The target is a bacterial protein containing a mandelate racemase/muconate lactonizing enzyme C-terminal domain. Its site consists mostly of loops, which offer aromatic side chains for packing and backbone groups for hydrogen bonding.

Target sequence: MERGSHWERVAGLPLRVESYELTGHDRDYGSFTRPSTVIHLRGAGEEGIGEDVVYDVLDQIAHRDGGPVHDFGGVSTLGEFSALVGELDLFPVAAPGMEASRHYRRWAFESAALDLALRQAGLPFHEAVGRDPQPLEFVCSTRLTTFDEEGGSSTEAIRKRLERYPGLEFKLDPENDWTPELIAEIAEIATVDSLDLKGFYKGTPVDVETDPELYRQVAEAFPGAYLEDPDVNDETRPLLEPIADRVTWDAPLHSLADITSLEWTPKAINSKPSRFGSLQELFAVYEHCAANGIAIYGGGQGEVEVGRGQIQYLASLFHAGTPNDTAPSGYNDPAVPPGLPTSPMAPVPSATGFRWG

Starting minibinder, 88 residues: MSLRKKQEKLIRKLLRKLGLKKEDVNSYMLKDGELAFSFKEIMELLKESGDEELEKEFFEIVSGDYSPYSISMIIGGYVTIDADEEDD

Structure prediction before any mutation:
Amino acid sequence: MERGSHWERVAGLPLRVESYELTGHDRDYGSFTRPSTVIHLRGAGEEGIGEDVVYDVLDQIAHRDGGPVHDFGGVSTLGEFSALVGELDLFPVAAPGMEASRHYRRWAFESAALDLALRQAGLPFHEAVGRDPQPLEFVCSTRLTTFDEEGGSSTEAIRKRLERYPGLEFKLDPENDWTPELIAEIAEIATVDSLDLKGFYKGTPVDVETDPELYRQVAEAFPGAYLEDPDVNDETRPLLEPIADRVTWDAPLHSLADITSLEWTPKAINSKPSRFGSLQELFAVYEHCAANGIAIYGGGQGEVEVGRGQIQYLASLFHAGTPNDTAPSGYNDPAVPPGLPTSPMAPVPSATGFRWG
Amino acid sequence: MSLRKKQEKLIRKLLRKLGLKKEDVNSYMLKDGELAFSFKEIMELLKESGDEELEKEFFEIVSGDYSPYSISMIIGGYVTIDADEEDD
Repeated sequence: MERGSHWERVAGLPLRVESYELTGHDRDYGSFTRPSTVIHLRGAGEEGIGEDVVYDVLDQIAHRDGGPVHDFGGVSTLGEFSALVGELDLFPVAAPGMEASRHYRRWAFESAALDLALRQAGLPFHEAVGRDPQPLEFVCSTRLTTFDEEGGSSTEAIRKRLERYPGLEFKLDPENDWTPELIAEIAEIATVDSLDLKGFYKGTPVDVETDPELYRQVAEAFPGAYLEDPDVNDETRPLLEPIADRVTWDAPLHSLADITSLEWTPKAINSKPSRFGSLQELFAVYEHCAANGIAIYGGGQGEVEVGRGQIQYLASLFHAGTPNDTAPSGYNDPAVPPGLPTSPMAPVPSATGFRWG
Repeated sequence: MSLRKKQEKLIRKLLRKLGLKKEDVNSYMLKDGELAFSFKEIMELLKESGDEELEKEFFEIVSGDYSPYSISMIIGGYVTIDADEEDD
């Protein structure tokens, strides 16, 4: 018997939420600090956790300082919890700095609620959705720009990682200083599975000015790579249309409707669960992509706590064999520590809940 | 001098140029006695200052640690100053 959608498999899970707490988990990167908040839902002697990946520090601090203000004592199921958080103002102190943050915070609550409901049921997530965890393929996402006193883009970050992890594959962010010589060197030494063209960052201090010749050069040098988030305009469209099957999207995708309204039907998309906000929307995206032959590769939102493992768990169940941008965080450490898991990563689901590792 | 100290001096210079005290800017006092400013707020103050050389200096310092991290993570983060030190 067909059990319906993935959402229908979990929406009826009993859920009791008696209280919750917020803990701050700021990570100092030297020149800046990344704020992060963990939501701890508690009920029936269990705890469910989710990570608020809102980037804006003012929104994060307002969340933590405001404390737990919502009462979830009236919900009986995960579905009721999800419906309630969809109606609540999750930014009661002030409107968020960007509208996408509303989805990020909703995801934190819903992932915590899923974790709690599963722990209360004594089930791991993969059993609840009827899937077996698979070895997770991942790539290392890194930038080659080293803007020190005399620097620019180089292969140093790639070579450093390959020295210790020679099978590592990459997602790279082309910059305007990438010369034909640099591009040729990268192509000689590394497997590049995707190129993030950063077409949605206009007006920021690290805006990559659209350069159609750069687009041509990297598309030709890395013919197997996805081209993520290009700036499509009168100059780049003639380059991109013939290879539209390689064009993928990350930043503009916040709902299933965003995917179905794309000018070109994609062959692949970047799934960042926090951008979709709710479990129901995320699963609708998964089901749409499966039904229409659209590949999914995963992405992260700078998780510093439980959130990284949760997106790895999702990838292991729904898109394990794609170039997922969900590497263990140590690959981003400039020191490149030894002993990191290699791709494909062996599944490490928790015995109960929505946890990984 | 550490990148942290270079940024702290630059922030104090920016505030002085704008005629602002640290109390005039949206910030948060951390438990360790440091005053946190969002990177987004600092960018807005840099634009208000009209000082292109100061803006370039700030981004060169931030970009030095930037390489492994996403732009959204950097822009959304924060920098600190020692709340107890006098402005010079």

Every structure and outcome here is predicted by computation, and none is measured. Each variant is made from the working design, the best so far, and compared with it. Residues belong to the binder unless marked as the target's.

Problem: What happens with Y66→F and P68→Y in helix 3, plus M73→Y in helix 4?

Solution: The modelled interaction gets weaker. Y68 makes new hydrogen bonds to target R161, N332 and D333, but the pose shifts. Position 73 leaves target F32, R34 and Y55 for target G302, and G76 loses its backbone bond to target V57. F66 stays peripheral. A rigid ring may fit poorly where flexible methionine sat.

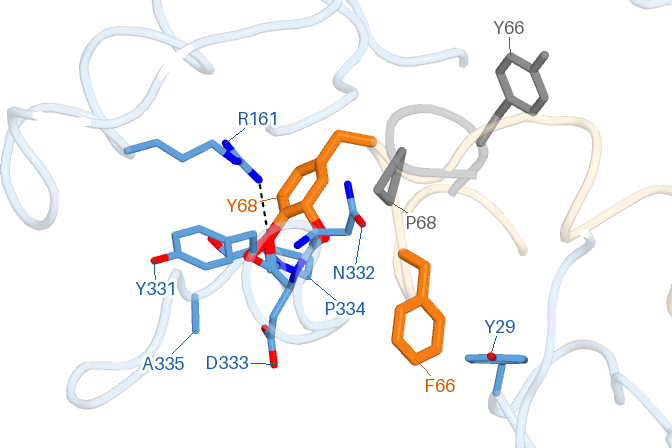
P68→Y and Y66→F near target R161, N332 and P334, with old side chains gray, new ones orange and target residues blue. These views use one predicted model apiece and draw its polar contacts as dashes; the text follows the consensus of the predictions, so the two can differ.

Problem: How do F39→Y in helix 2 and Y78→R in strand 3 fare?

Solution: They are predicted to destabilize the complex greatly, leaving no reliable placement for the binder. F39 has no lasting target contact, whereas Y78 hydrogen-bonds to target D26 and rests against target T33, P35 and V57. Arginine may suit that partly nonpolar surface badly.

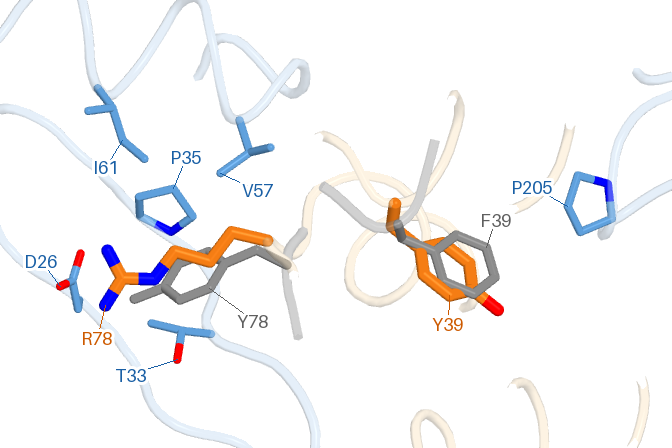
Y78→R and F39→Y, with target D26, T33, P35 and V57.

Problem: What about R4→E in helix 1 with F59→R in helix 3?

Solution: The modelled interaction weakens, and the binder's position becomes uncertain. R4 only grazes target G30, and F59 target P205, so the contacts do not explain the loss.

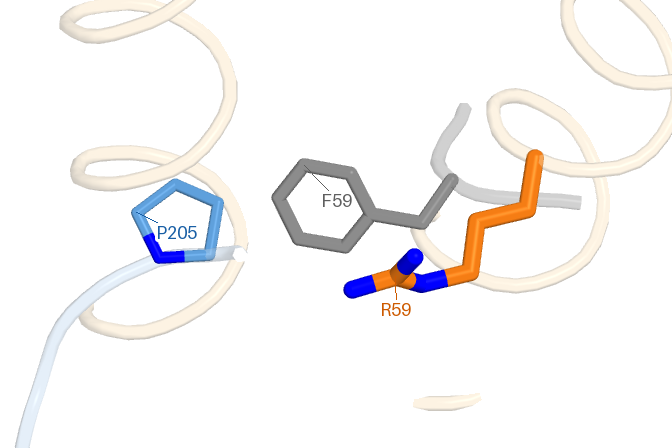
F59→R beside target P205.

Problem: What follows from S67→Q in helix 3, with I71→A and I74→V in helix 4?

Solution: This variant is predicted to destabilize the complex. Q67 merely brushes the target's N332 loop. A71 and V74 still reach target V206 and F32 respectively, but M73 loses target F32 and G76 loses its backbone bond. Smaller side chains may seat helix 4 less snugly.

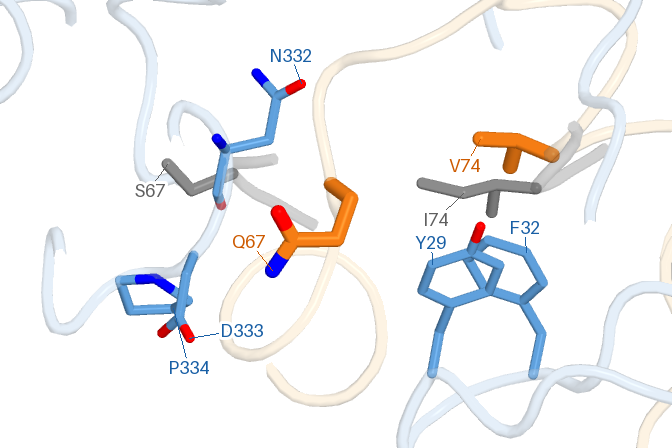
S67→Q and I74→V near target F32 and N332, with the old binder laid onto the new pose.

Problem: How does the complex respond to L3→K in helix 1 and P68→S in helix 3?

Solution: The modelled interaction gets much stronger, and this becomes the working design. Where proline simply leans on target N332, serine hydrogen-bonds to it and meets target P334. Nearby, D65 gains packing against target F32, and Y66 against target F147. Serine supplies a hydroxyl and a backbone NH that proline lacks, a plausible cause, although K3, now skimming target G30 and S31, may contribute.

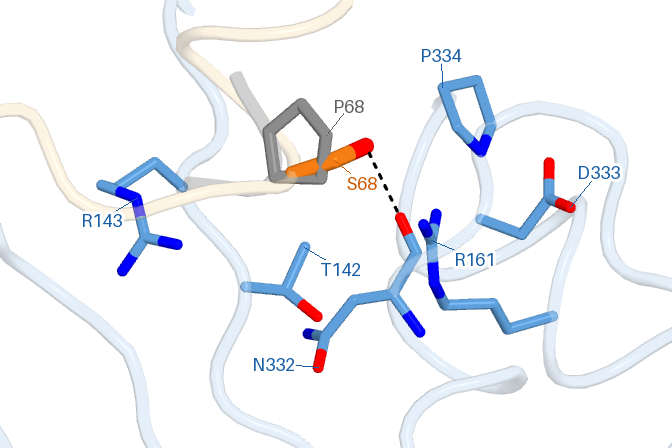
P68→S beside target N332, D333 and P334.

Problem: What do Y66→I in helix 3 and Y78→D in strand 3 do?

Solution: They are predicted to destabilize the complex severely, and no dependable pose emerges. The edits remove rings lying against target F147 and P35 respectively. Aspartate would also bring negative charge near target D26, which may repel it.

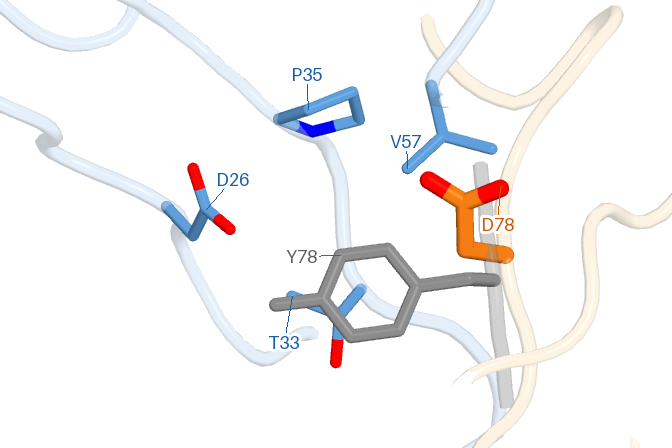
Y78→D near target D26 and P35, with the variant laid onto the earlier design's pose.

Problem: Where do K3→Q and R4→I in helix 1, plus S63→L in helix 3, lead?

Solution: The modelled interaction gets much weaker. Positions 3 and 4 remain at the rim. L63 still touches target F147 but cannot make serine's hydrogen bond to its backbone, and D65 slips off target F32. The missing hydroxyl may matter, as may the lost positive charges.

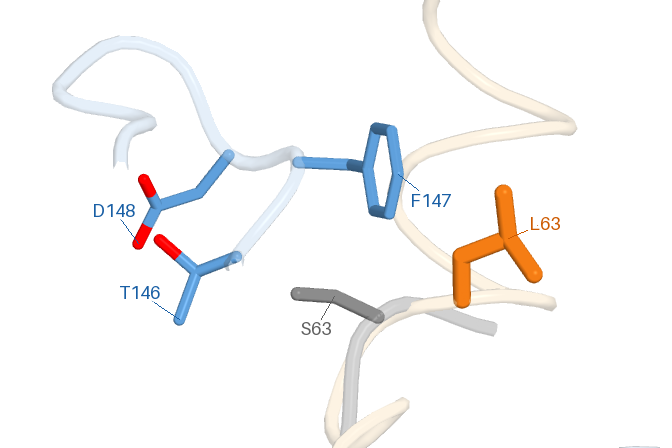
S63→L beside target T146, F147 and D148.

Problem: What comes of M43→L in helix 2, F59→P in helix 3 and S70→F in the following loop?

Solution: Together they are predicted to destabilize the complex greatly, with no trustworthy pose to inspect. Beforehand, M43 lies against target P205, while F59 and S70 make only glancing contacts. Proline could disrupt helix 3, and phenylalanine could crowd target Y55 and R143.

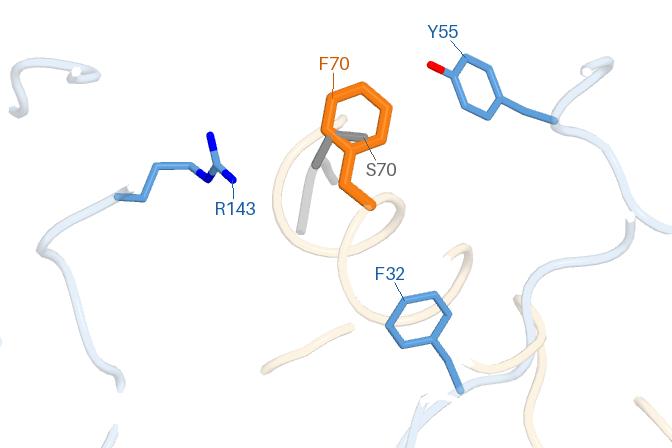
S70→F near target F32, Y55 and R143, with the variant laid onto the earlier design's pose.

Problem: How do R4→Q, S68→Y and Y78→H work together?

Solution: The modelled interaction weakens sharply, and the binder cannot be placed with confidence. R4 is peripheral, but S68 bonds to target N332 and Y78 to target D26. Tyrosine at 68 has now appeared in two losing variants, suggesting it is too bulky, though neither isolates it.

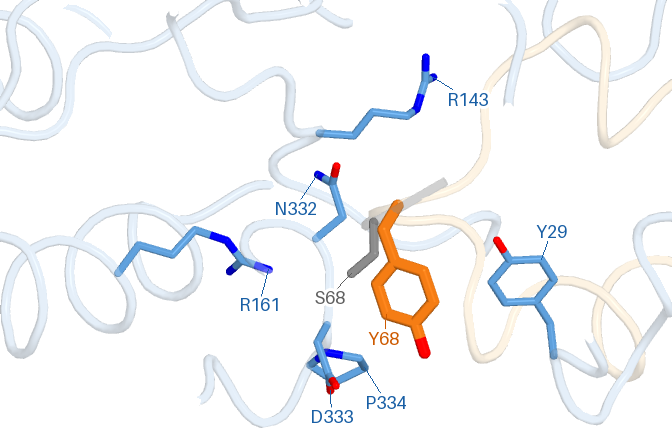
S68→Y among target R161, N332 and P334.

Problem: What is the effect of Y28→F in strand 1 and Y78→A in strand 3?

Solution: Predicted stability is about unchanged, and the working design stays. F28 gives up a hydrogen bond to target D65 but adds nonpolar contact with target V57 and L58. A78 loses target D26 and P35, yet keeps the backbone bond to target T33 and contact with target V57. The ring at 78 therefore seems dispensable here, although gains elsewhere may mask its loss.

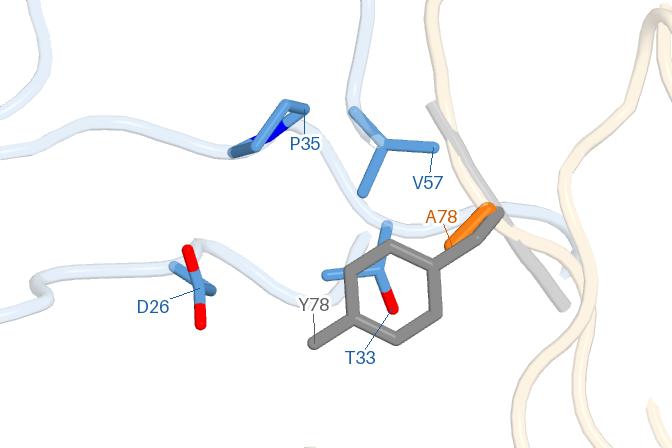
Y78→A beside target D26, T33, P35 and V57.

Problem: What results from R4→K in helix 1, with Y66→L and S67→Q in helix 3?

Solution: The edits are predicted to stabilize the complex, and all enter the working design. K4 still grazes target G30, and L66 preserves packing against target F147. Q67 keeps serine's backbone pairing with target R143, adds hydrogen bonds to target T142, R143 and T145, and lies along target T145 and T146. Its longer reach probably helps. The same edit missed this loop in an earlier, losing variant, so its value seems to depend on neighbours such as S68.

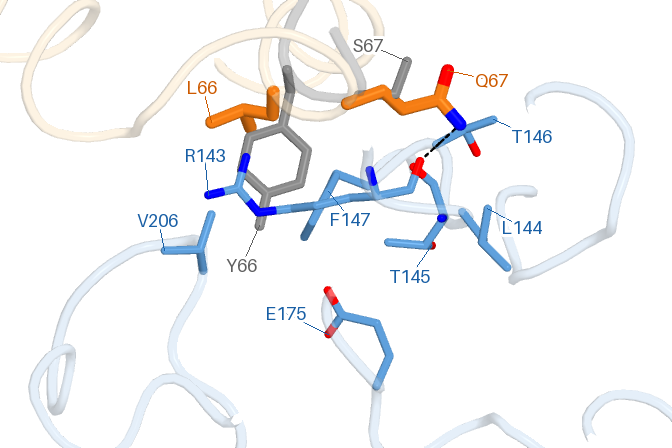
S67→Q and Y66→L along target R143, T145, T146 and F147.

Problem: How do G64→N and Q67→D in helix 3, plus S72→Y in helix 4, compare?

Solution: The modelled interaction becomes far weaker. D67 forms a salt bridge with target R161 but abandons glutamine's hydrogen bonds, and S68 loses its bond to target N332. Y72 adds contact with target Y201, M73 loses target F32, and N64 makes no steady contact. The new charge pair apparently cannot repay these losses.

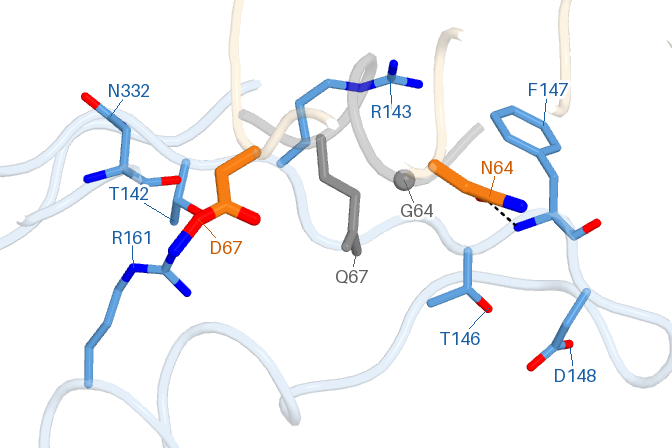
Q67→D and G64→N, with target R143, F147 and R161.

Problem: What happens with S68→A in helix 3 and G76→A in helix 4?

Solution: This pair is predicted to destabilize the complex greatly. A68 bonds to target N332 through its own backbone but lacks serine's hydroxyl. A76 touches target R34 and Y55 while losing the backbone bond to target V57, and both D65 and M73 leave target F32. Even an added methyl may displace helix 4, though either edit could be responsible.

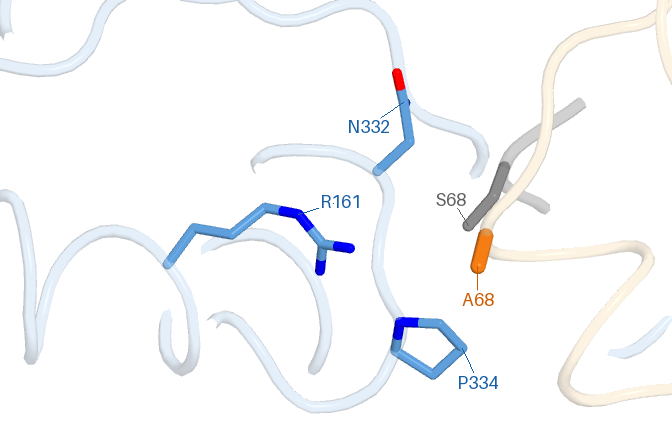
S68→A near target R161, N332 and P334.

The best design overall carries L3→K, R4→K, Y66→L, S67→Q and P68→S. Its modelled interaction is much stronger than the starting design's, with a confidently predicted interface.

Final sequence: MSKKKKQEKLIRKLLRKLGLKKEDVNSYMLKDGELAFSFKEIMELLKESGDEELEKEFFEIVSGDLQSYSISMIIGGYVTIDADEEDD

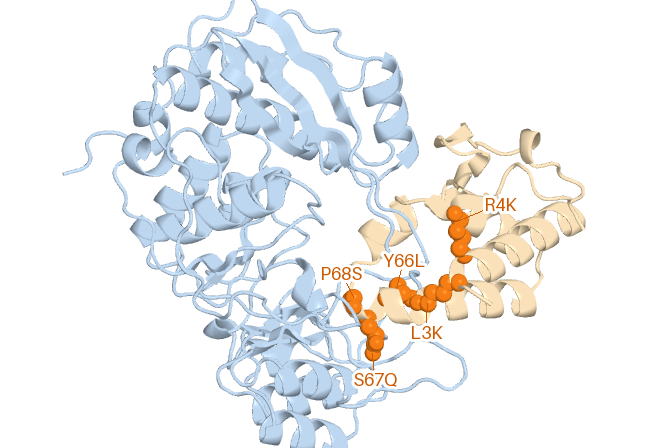
The final complex, with the target pale blue, the binder pale orange and side chains that differ from the start as orange spheres.

Against this target, the predictions favor a helix 3 whose neutral polar side chains bond to loop backbone: serine at 63 for target F147, glutamine at 67 for target R143 and T145, and serine at 68 for target N332. Leucine or tyrosine at 66 can cover target F147. In helix 4, they favor keeping nonpolar I71 against target V206, M73 and I74 against target F32, and glycine at 76 beside target V57. Position 78 pairs with the backbone of target T33, as tyrosine or, alongside F28, as alanine.

Because the edits come in groups, the cautions are inferences: avoid charge at 78, proline or a large ring at 68, aspartate at 67, added bulk or trimmed side chains in helix 4, and loss of the hydroxyls at 63 and 68.